# A nanobody on an acidic face of adrenodoxin

The nanobody studied here covers a surface of adrenodoxin from Dermatophagoides farinae where a helix presents aspartates among nonpolar side chains, next to a loop with exposed backbone. All structures and binding outcomes described here come from computation, not measurement.

Target sequence: MNNDNNGQIRQVKLASDKNKQKPKPNLKVTFELDDGRELIGKACDGDTLLDVVLNNELDLDGFGACEGTLACSTCHLVFKQNDFDRIPNKITDEEMDMLDLAYGLTETSRLGCQIYMTKEFDGLRVKVPPAVNDVRLR

Starting binder sequence: QVQLQESGGGLVQPGGSLRLSCAASGSIASLSSVGWYRQPPGKQREWVATIFGNGVKRYADSVKGRFAISRDNAKNTVYLQMNDLKPEDTAVYYCNARLGGAKSWGQGTQVTVSS

Folding the sequences together gives this model.
């Protein structure tokens, strides 16, 4: 990586990431907040729901604090039962351990960093728990 | 600090039922989930079911509709009701609880499903 100061490092990283950049996002996800607000994000196929929050700069303070490394539960999302049942990847012990720390855990809870957008999920609506806090942070 | 003891295993015919108990000694009042795992002969331990501190229940696909997890907080005991047992359910069953980020495991109870 051939860089000078922060500006060239950022541009080189963006350029070296062009092969990983997705096409224009064409899938829609709605994040429903407990105060009645809805935040809409656009996704590419293969984005996680955490990626959607970050890439669209959605106003979800504290969401995804561990940046998808399964070291926290702050990307906790609640799904409708039908959508939950359609999630193709099985929950792992590691995700379950982190979900055990989630405030407001439900039977249809998953961590957003583990859920991938696909064409079949276009228009997905998920609920954001009232406090995306980890019980260890209390 | 928390010690766990499983009981209720045994030999049962296919289609039969057993209820496993996971009794805790010491304090289990903190926010802990309790899970059941099993280790079939010659295989790695696999997750079966979990009851979370708030009462939410999750099951492995292989046992959904046949097993039911429940908790009696007054007795510090978690139960696994196992119905319609199959030979592939043969395993040593362990309960596990989390307390303050640390896992506690019981000693295991043998379940054998054979005609």
């Amino acid at each position: 990586m051939n860089n000078d100061n922060n500006g060239q490092i950022r541009q080189v990283k963006l350029a070296s990431d062009k092969n990983k950049q997705k096409p224009k996002p064409n899938l829609k996800v709605t994040f429903e907040l407990d105060d009645g607000r809805e935040l809409i994000g656009k996704a590419c196929d293969g984005d996680t729901l955490l990626d959607v929050v970050l890439n669209n700069e959605l106003d979800l303070d504290g969401f995804g604090a561990c940046e998808g490394t399964l070291a926290c539960s702050t990307c906790h999302l609640v799904f409708k039962q039908n959508d939950f049942d359609r999630i193709p990847n099985k929950i792992t012990d590691e995700e379950m351990d982190m979900l055990d720390l989630a405030y407001g855990l439900t039977e249809t809870s998953r961590l957003g960093c583990q859920i991938y957008m696909t064409k079949e999920f276009d228009g997905l609506r998920v609920k954001v728990p009232p406090a995306v806090n980890d019980v260890r942070l209390r | 600090q928390v010690q766990l003891q499983e009981s209720g295993g045994g030999l049962v015919q296919p289609g039969g039922s057993l209820r496993l108990s996971c009794a805790a000694s010491g304090s289990i009042a903190s926010l802990s989930s309790v899970g059941w795992y099993r280790q079939p002969p010659g295989k790695q331990r696999e997750w079966v079911a979990t009851i979370f501190g708030n009462g939410v229940k999750r099951y492995a696909d292989s046992v959904k509709g046949r097993f039911a997890i429940s908790r009696d907080n007054a007795k510090n005991t978690v139960y696994l009701q196992m119905n319609d047992l199959k030979p592939e359910d043969t395993a040593v069953y362990y309960c596990n609880a989390r307390l303050g980020g640390a896992k506690s495991w019981g000693q295991g109870t043998q379940v054998t499903v054979s005609s």

Residues are numbered sequentially along each chain, without an antibody scheme. Each variant is made from, and compared with, the best design so far, called the incumbent.

## CDR1 and CDR2 at the helix and loop

Problem: What happens when the binder takes S33N in CDR1 and F52L in CDR2?

Solution: The variant ranks worse. In the incumbent, Ser33 hydrogen-bonds to target Asp100, and Phe52 rests against target Met96, Asp100 and Leu105. The variant cannot be placed reliably, so its contacts are unknown.

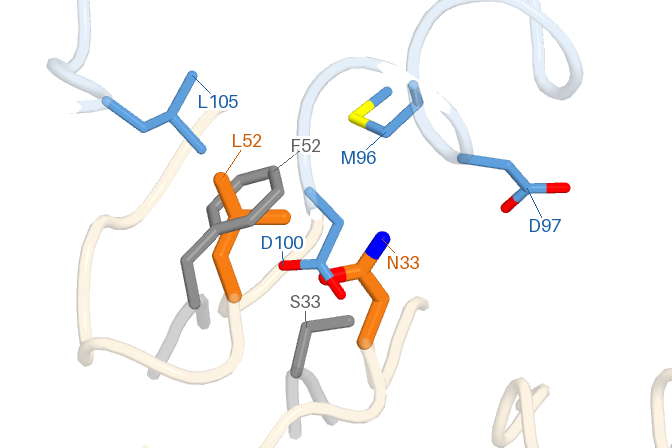
S33N and F52L near target Met96, Asp97, Asp100 and Leu105, with old side chains gray, new ones orange and target residues blue. The close-ups each come from a single predicted structure, whose polar contacts are dashed; the discussion ignores those that don't recur across predictions.

Problem: How do T50E and F52Y fare together in CDR2?

Solution: The calculation strongly disfavors them and finds no dependable pose. Binder Thr50 only grazes target Met96, beside the patch that binder Phe52 covers. A new charge or hydroxyl may suit this partly nonpolar surface poorly, but the pair does not separate their effects.

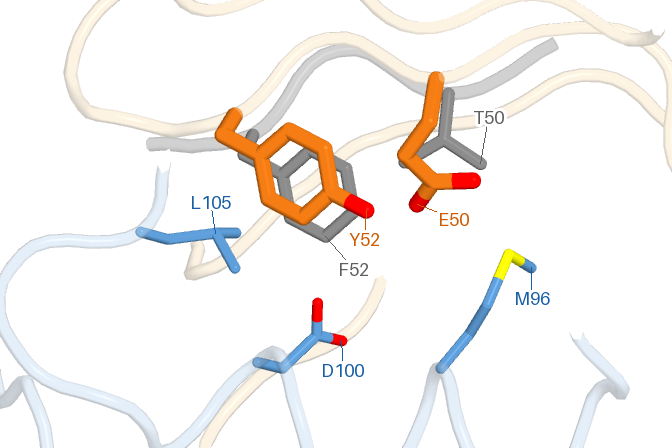
T50E and F52Y near target Met96, Asp100 and Leu105.

Problem: What does N54H do in the same loop?

Solution: It ranks worse. Binder Asn54 hydrogen-bonds to the backbone of target Leu105, whereas the histidine variant has an uncertain placement. A rigid ring may be unable to present its donor where an amide does.

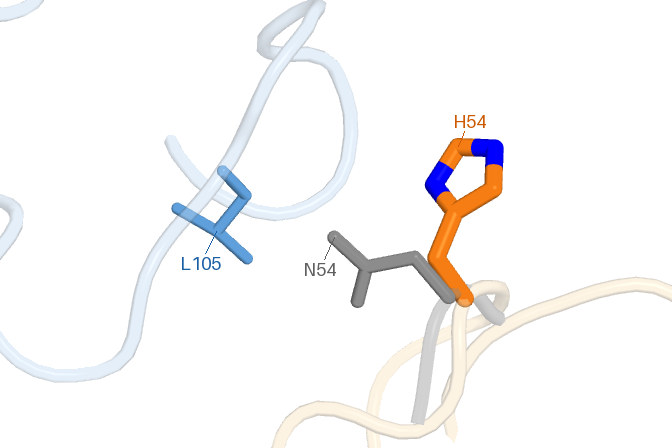
N54H beside target Leu105.

Problem: And F52L alone?

Solution: This ranks far worse, with no trustworthy pose. Leucine remains hydrophobic, but probably cannot cover target Met96, Asp100 and Leu105 as the broad phenyl ring does. Why the loss is milder alongside S33N is unexplained.

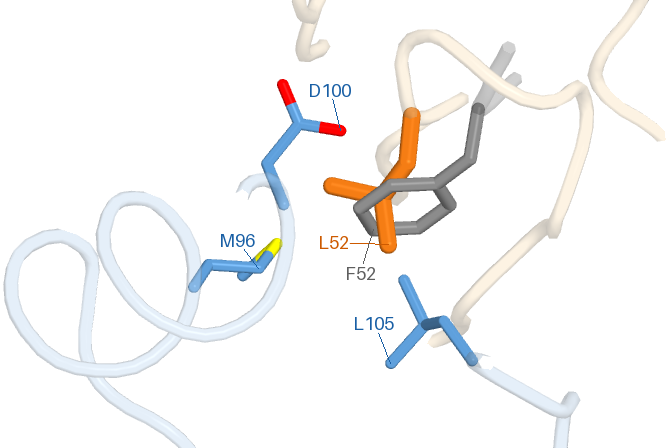
F52L beside target Met96, Asp100 and Leu105.

## CDR3 and the end of CDR2

Problem: How does the calculation treat G101K in CDR3?

Solution: It favors this variant, which becomes the incumbent. Binder Gly101 has no lasting contact, while Lys101 leans on target Met98. The backbone of binder Gly100 gains a hydrogen bond to target Asp100, which loses its salt bridge to binder Arg98. Lysine plausibly helps through its long hydrocarbon stem and a positive charge near an acidic surface.

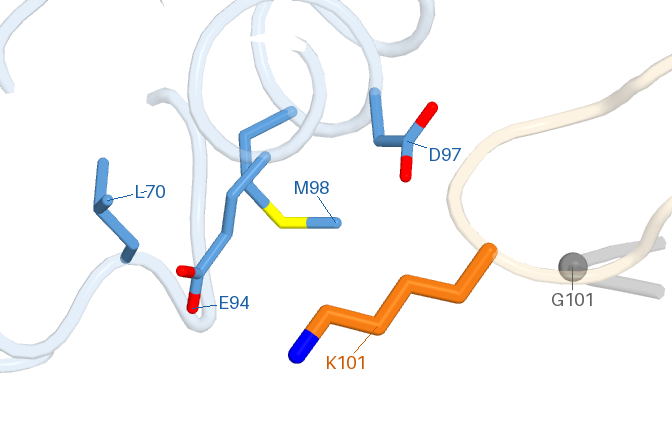
G101K, with the old binder laid onto the new pose, near target Leu70, Glu94, Asp97 and Met98.

Problem: What follows from K57I in CDR2?

Solution: The variant is strongly disfavored by the calculation and lacks a reliable pose. Binder Lys57 only brushes target Glu107, so contacts do not explain the size of the loss. Its charge or its influence on loop shape may matter.

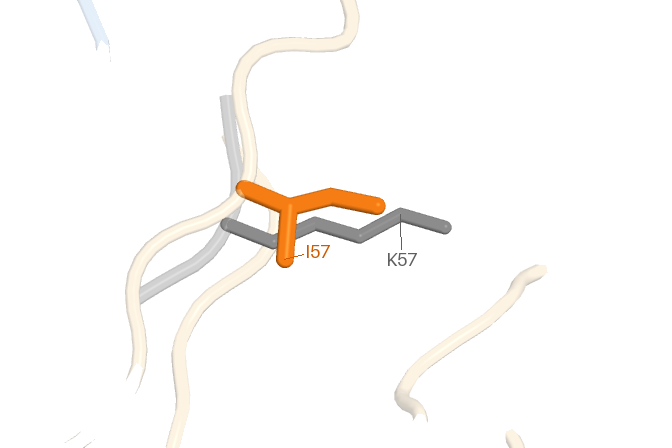
K57I, with no target residue close enough to be drawn.

Problem: Where do R58M in CDR2 and G100F in CDR3 leave the design?

Solution: It ranks better, and both substitutions are carried forward. Binder Arg58 lies against target Phe84 and hydrogen-bonds to the backbone of target Glu107 and Ser109; Met58 simply rests on Ser109. Binder Phe100 loses the glycine's backbone bond to target Asp100 and finds no steady partner.

Elsewhere, binder Trp47 gains packing with target Ile91, binder Val56 meets target Leu105, and binder Lys64 forms a salt bridge with target Asp85. The interface seems to resettle, though neither substitution can be credited alone.

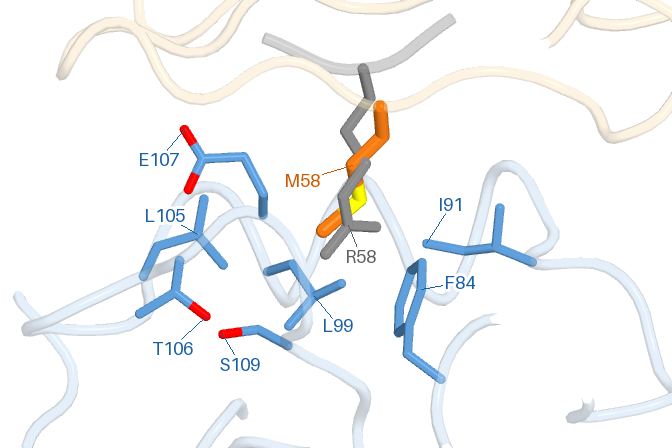
R58M among target Phe84, Ile91, Glu107, Ser109 and their neighbors.

## CDR2 along the target loop

Problem: What about the adjacent substitutions K57Y and M58N?

Solution: Together they rank far worse, and the pose becomes uncertain. The binder loses a positive charge near target Glu107 and the methionine that meets target Ser109. Either loss could be responsible.

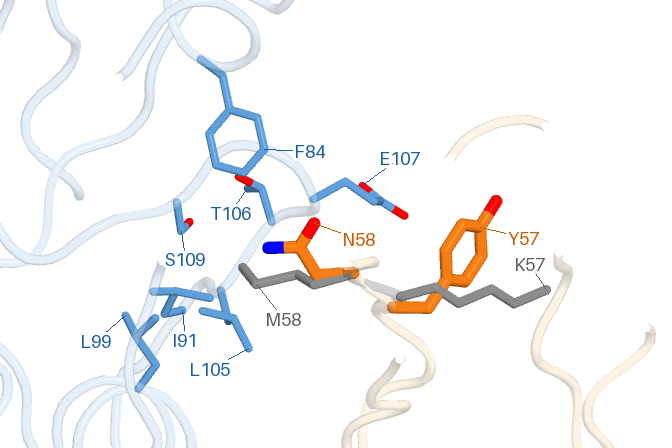
K57Y and M58N, laid onto the earlier design's pose, near target Phe84, Ile91, Glu107 and Ser109.

Problem: How does CDR2 respond to F52T with N54P?

Solution: The calculation heavily disfavors the pair and cannot place it with confidence. Threonine is much smaller than the ring that now covers target Met96, Leu99, Asp100 and Leu105. Proline has no donor for the backbone of target Leu105 and constrains the binder's loop, so both substitutions may contribute.

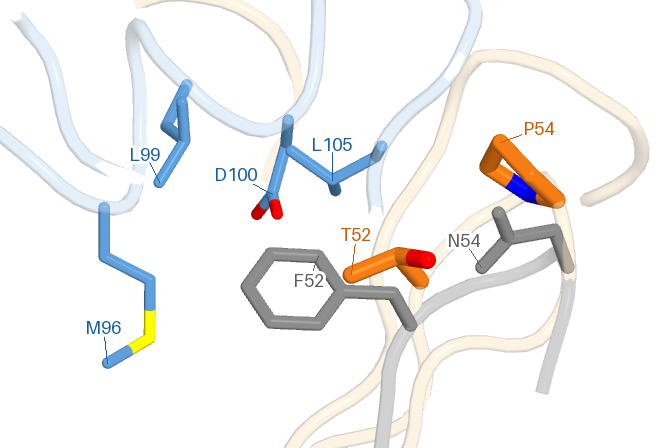
F52T and N54P near target Met96, Leu99, Asp100 and Leu105.

Problem: What does one extra methylene, in N54Q, do?

Solution: The variant ranks better and takes over as incumbent. Binder Gln54 keeps the hydrogen bond to the backbone of target Leu105 and adds one to that of target Ala102. The longer reach appears to help while preserving the side-chain amide that histidine and proline lack.

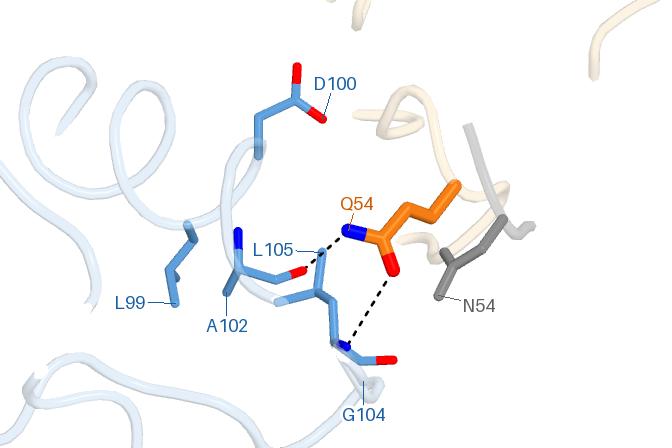
N54Q near target Ala102, Gly104 and Leu105.

Problem: Two residues along, how does V56Y fare?

Solution: It ranks far worse. Binder Val56 nestles against target Leu105, Thr106 and Glu107, and no convincing pose emerges with tyrosine. The ring may be too bulky for so close a fit.

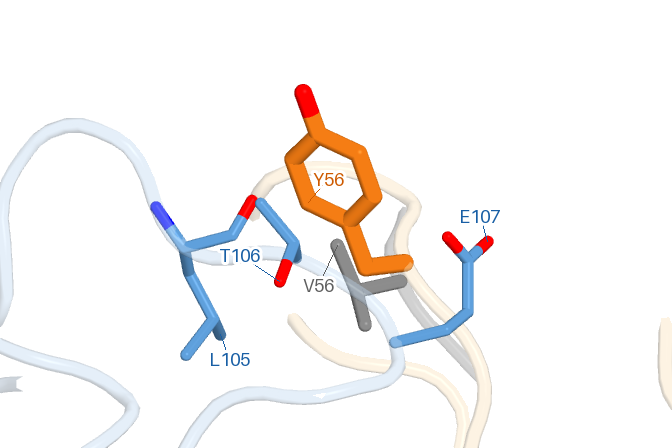
V56Y beside target Leu105, Thr106 and Glu107.

## The CDRs around the acidic helix

Problem: What comes of S33A in CDR1 with T50E in CDR2?

Solution: This combination is strongly disfavored by the calculation. Binder Ala33 cannot make serine's hydrogen bond and only skims target Asp100. Binder Glu50 lies against target Met96, as Thr50 does in the incumbent, but binder Phe52 loses that partner. The backbone bond from binder Gly53 to target Asp100 also disappears. The missing hydroxyl and an added acid near an acidic helix are both plausible causes.

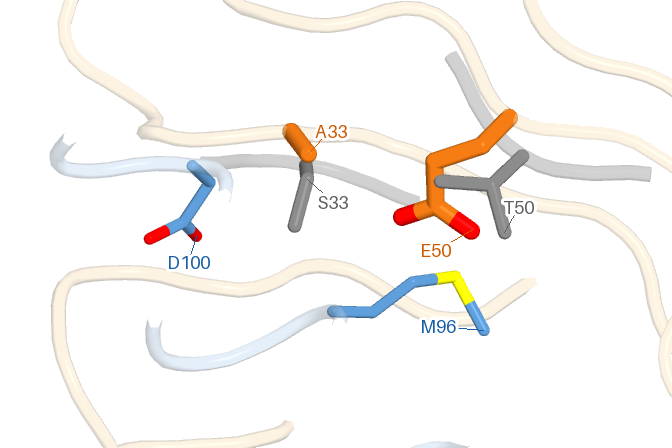
S33A and T50E near target Met96 and Asp100.

Problem: How do Q54N in CDR2 and K101F in CDR3 compare with the incumbent?

Solution: They rank worse. Binder Asn54 reaches the backbone of target Leu105 but no longer that of Ala102. Binder Lys101 by now only grazes target Asp97, and Phe101 scarcely meets target Arg136. Binder Phe52 also parts from target Met96, and binder Gly53 from target Asp100. The result fits the earlier advantage of glutamine, although losing the charge may contribute.

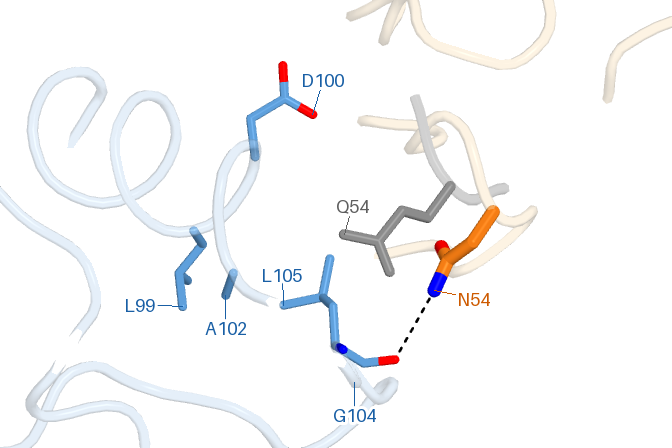
Q54N near target Asp100, Ala102 and Leu105.

Problem: What is the effect of L99K in the binder's CDR3?

Solution: The ranking is essentially unchanged, and the incumbent stays. Neither side chain holds a steady contact with the target, which suggests that positive charge does not help everywhere.

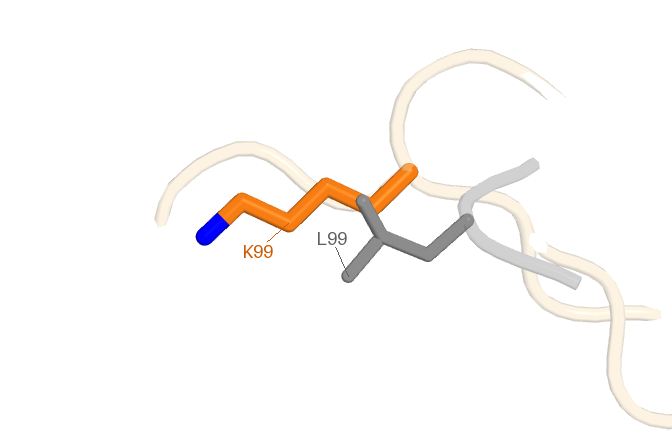
L99K, with no target residue near enough to be drawn.

Problem: Suppose Q54N comes with A102T in the binder's CDR3: what then?

Solution: The calculation disfavors the variant. Binder residue 102 has no lasting contact as either alanine or threonine. Binder Asn54 again misses target Ala102, and binder Gly53 loses its bond to target Asp100, although binder Phe52 gains packing with target Leu99. The shorter amide is a likely cause, given how N54Q behaves alone.

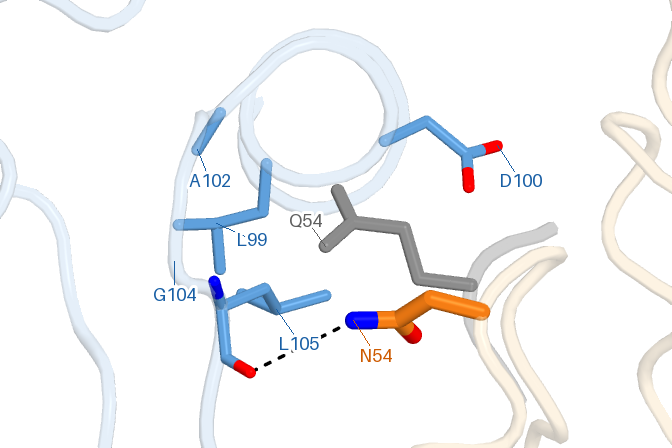
Q54N beside target Leu99, Asp100, Ala102 and Leu105.

## The packing residues of CDR2

Problem: How does M58N fare by itself?

Solution: It ranks far worse. Binder Met58 rests on target Ser109, while Asn58 only brushes target Ile91 and Glu107. Both methionine and the original arginine are long enough to pack here, so asparagine probably lacks the reach and nonpolar surface.

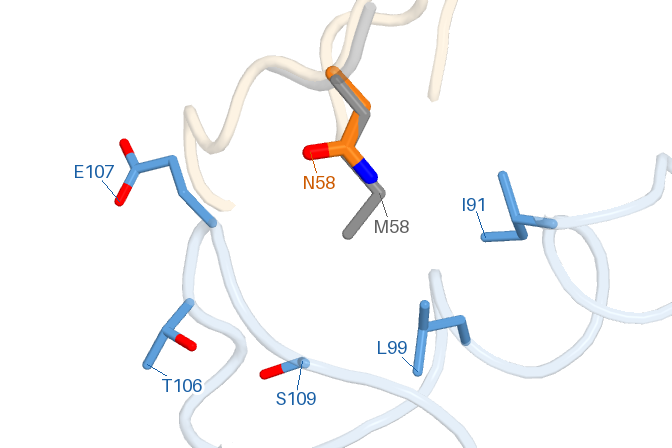
M58N near target Ile91, Glu107 and Ser109.

Problem: What does F52Y do on its own?

Solution: The calculation strongly disfavors it. Binder Tyr52 still covers target Asp100 and Leu105, but trades target Met96 for Leu99. Binder Thr50 also loses target Met96, and binder Gly53 loses its bond to target Asp100. Making room for the hydroxyl seems to disturb the seating of the loop.

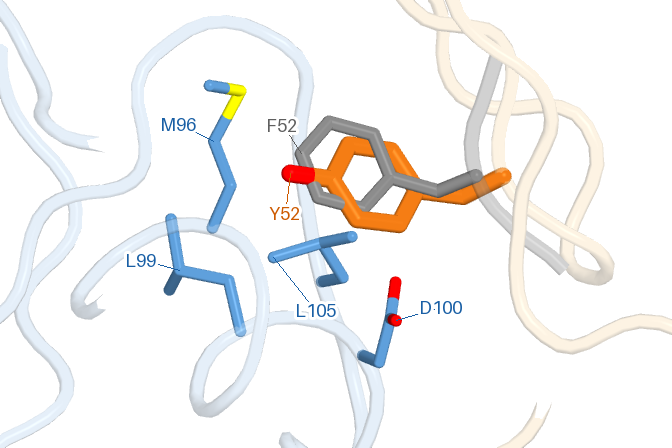
F52Y among target Met96, Leu99, Asp100 and Leu105.

## The whole interface

The best design carries N54Q, R58M, G100F and G101K. It ranks far better than the start, and its interface is predicted with confidence.

Final binder sequence: QVQLQESGGGLVQPGGSLRLSCAASGSIASLSSVGWYRQPPGKQREWVATIFGQGVKMYADSVKGRFAISRDNAKNTVYLQMNDLKPEDTAVYYCNARLFKAKSWGQGTQVTVSS

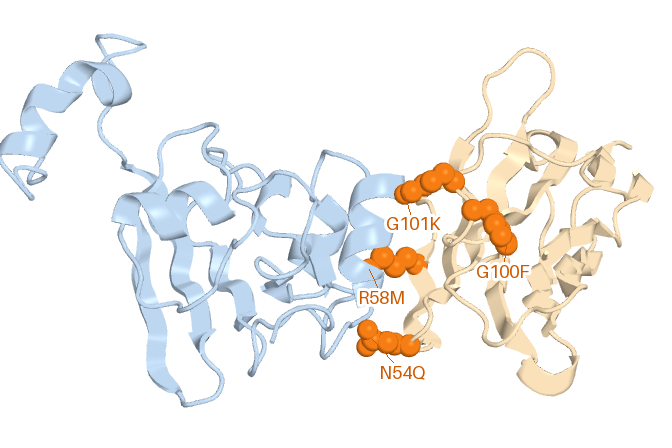
The final complex, with the target pale blue, the binder pale orange and side chains that differ from the start as orange spheres.

The predictions favor a binder built around a closely fitted CDR2. They prefer phenylalanine at binder position 52, over target Met96, Asp100 and Leu105, and glutamine at 54 to reach the backbone of target Ala102 and Leu105. A compact valine suits binder position 56, and a long side chain such as methionine suits 58.

Around this core, the modelled binder meets target Asp100 with Ser33 and the Gly53 backbone, and covers target Met96 with Trp47 and Thr50. Binder Tyr37 hydrogen-bonds to target Asp93, binder Arg98 pairs with target Asp93 and Asp97, and binder Lys64 with target Asp85. Lysine is also favored at binder positions 57 and 101 despite little lasting contact, but brings no gain at 99.

In the binder, the predictions argue against leucine or tyrosine at 52, histidine at 54, a bulky ring at 56, isoleucine at 57 and a short polar side chain at 58. Glutamate at 50 is suspect too, though it appears only alongside other substitutions.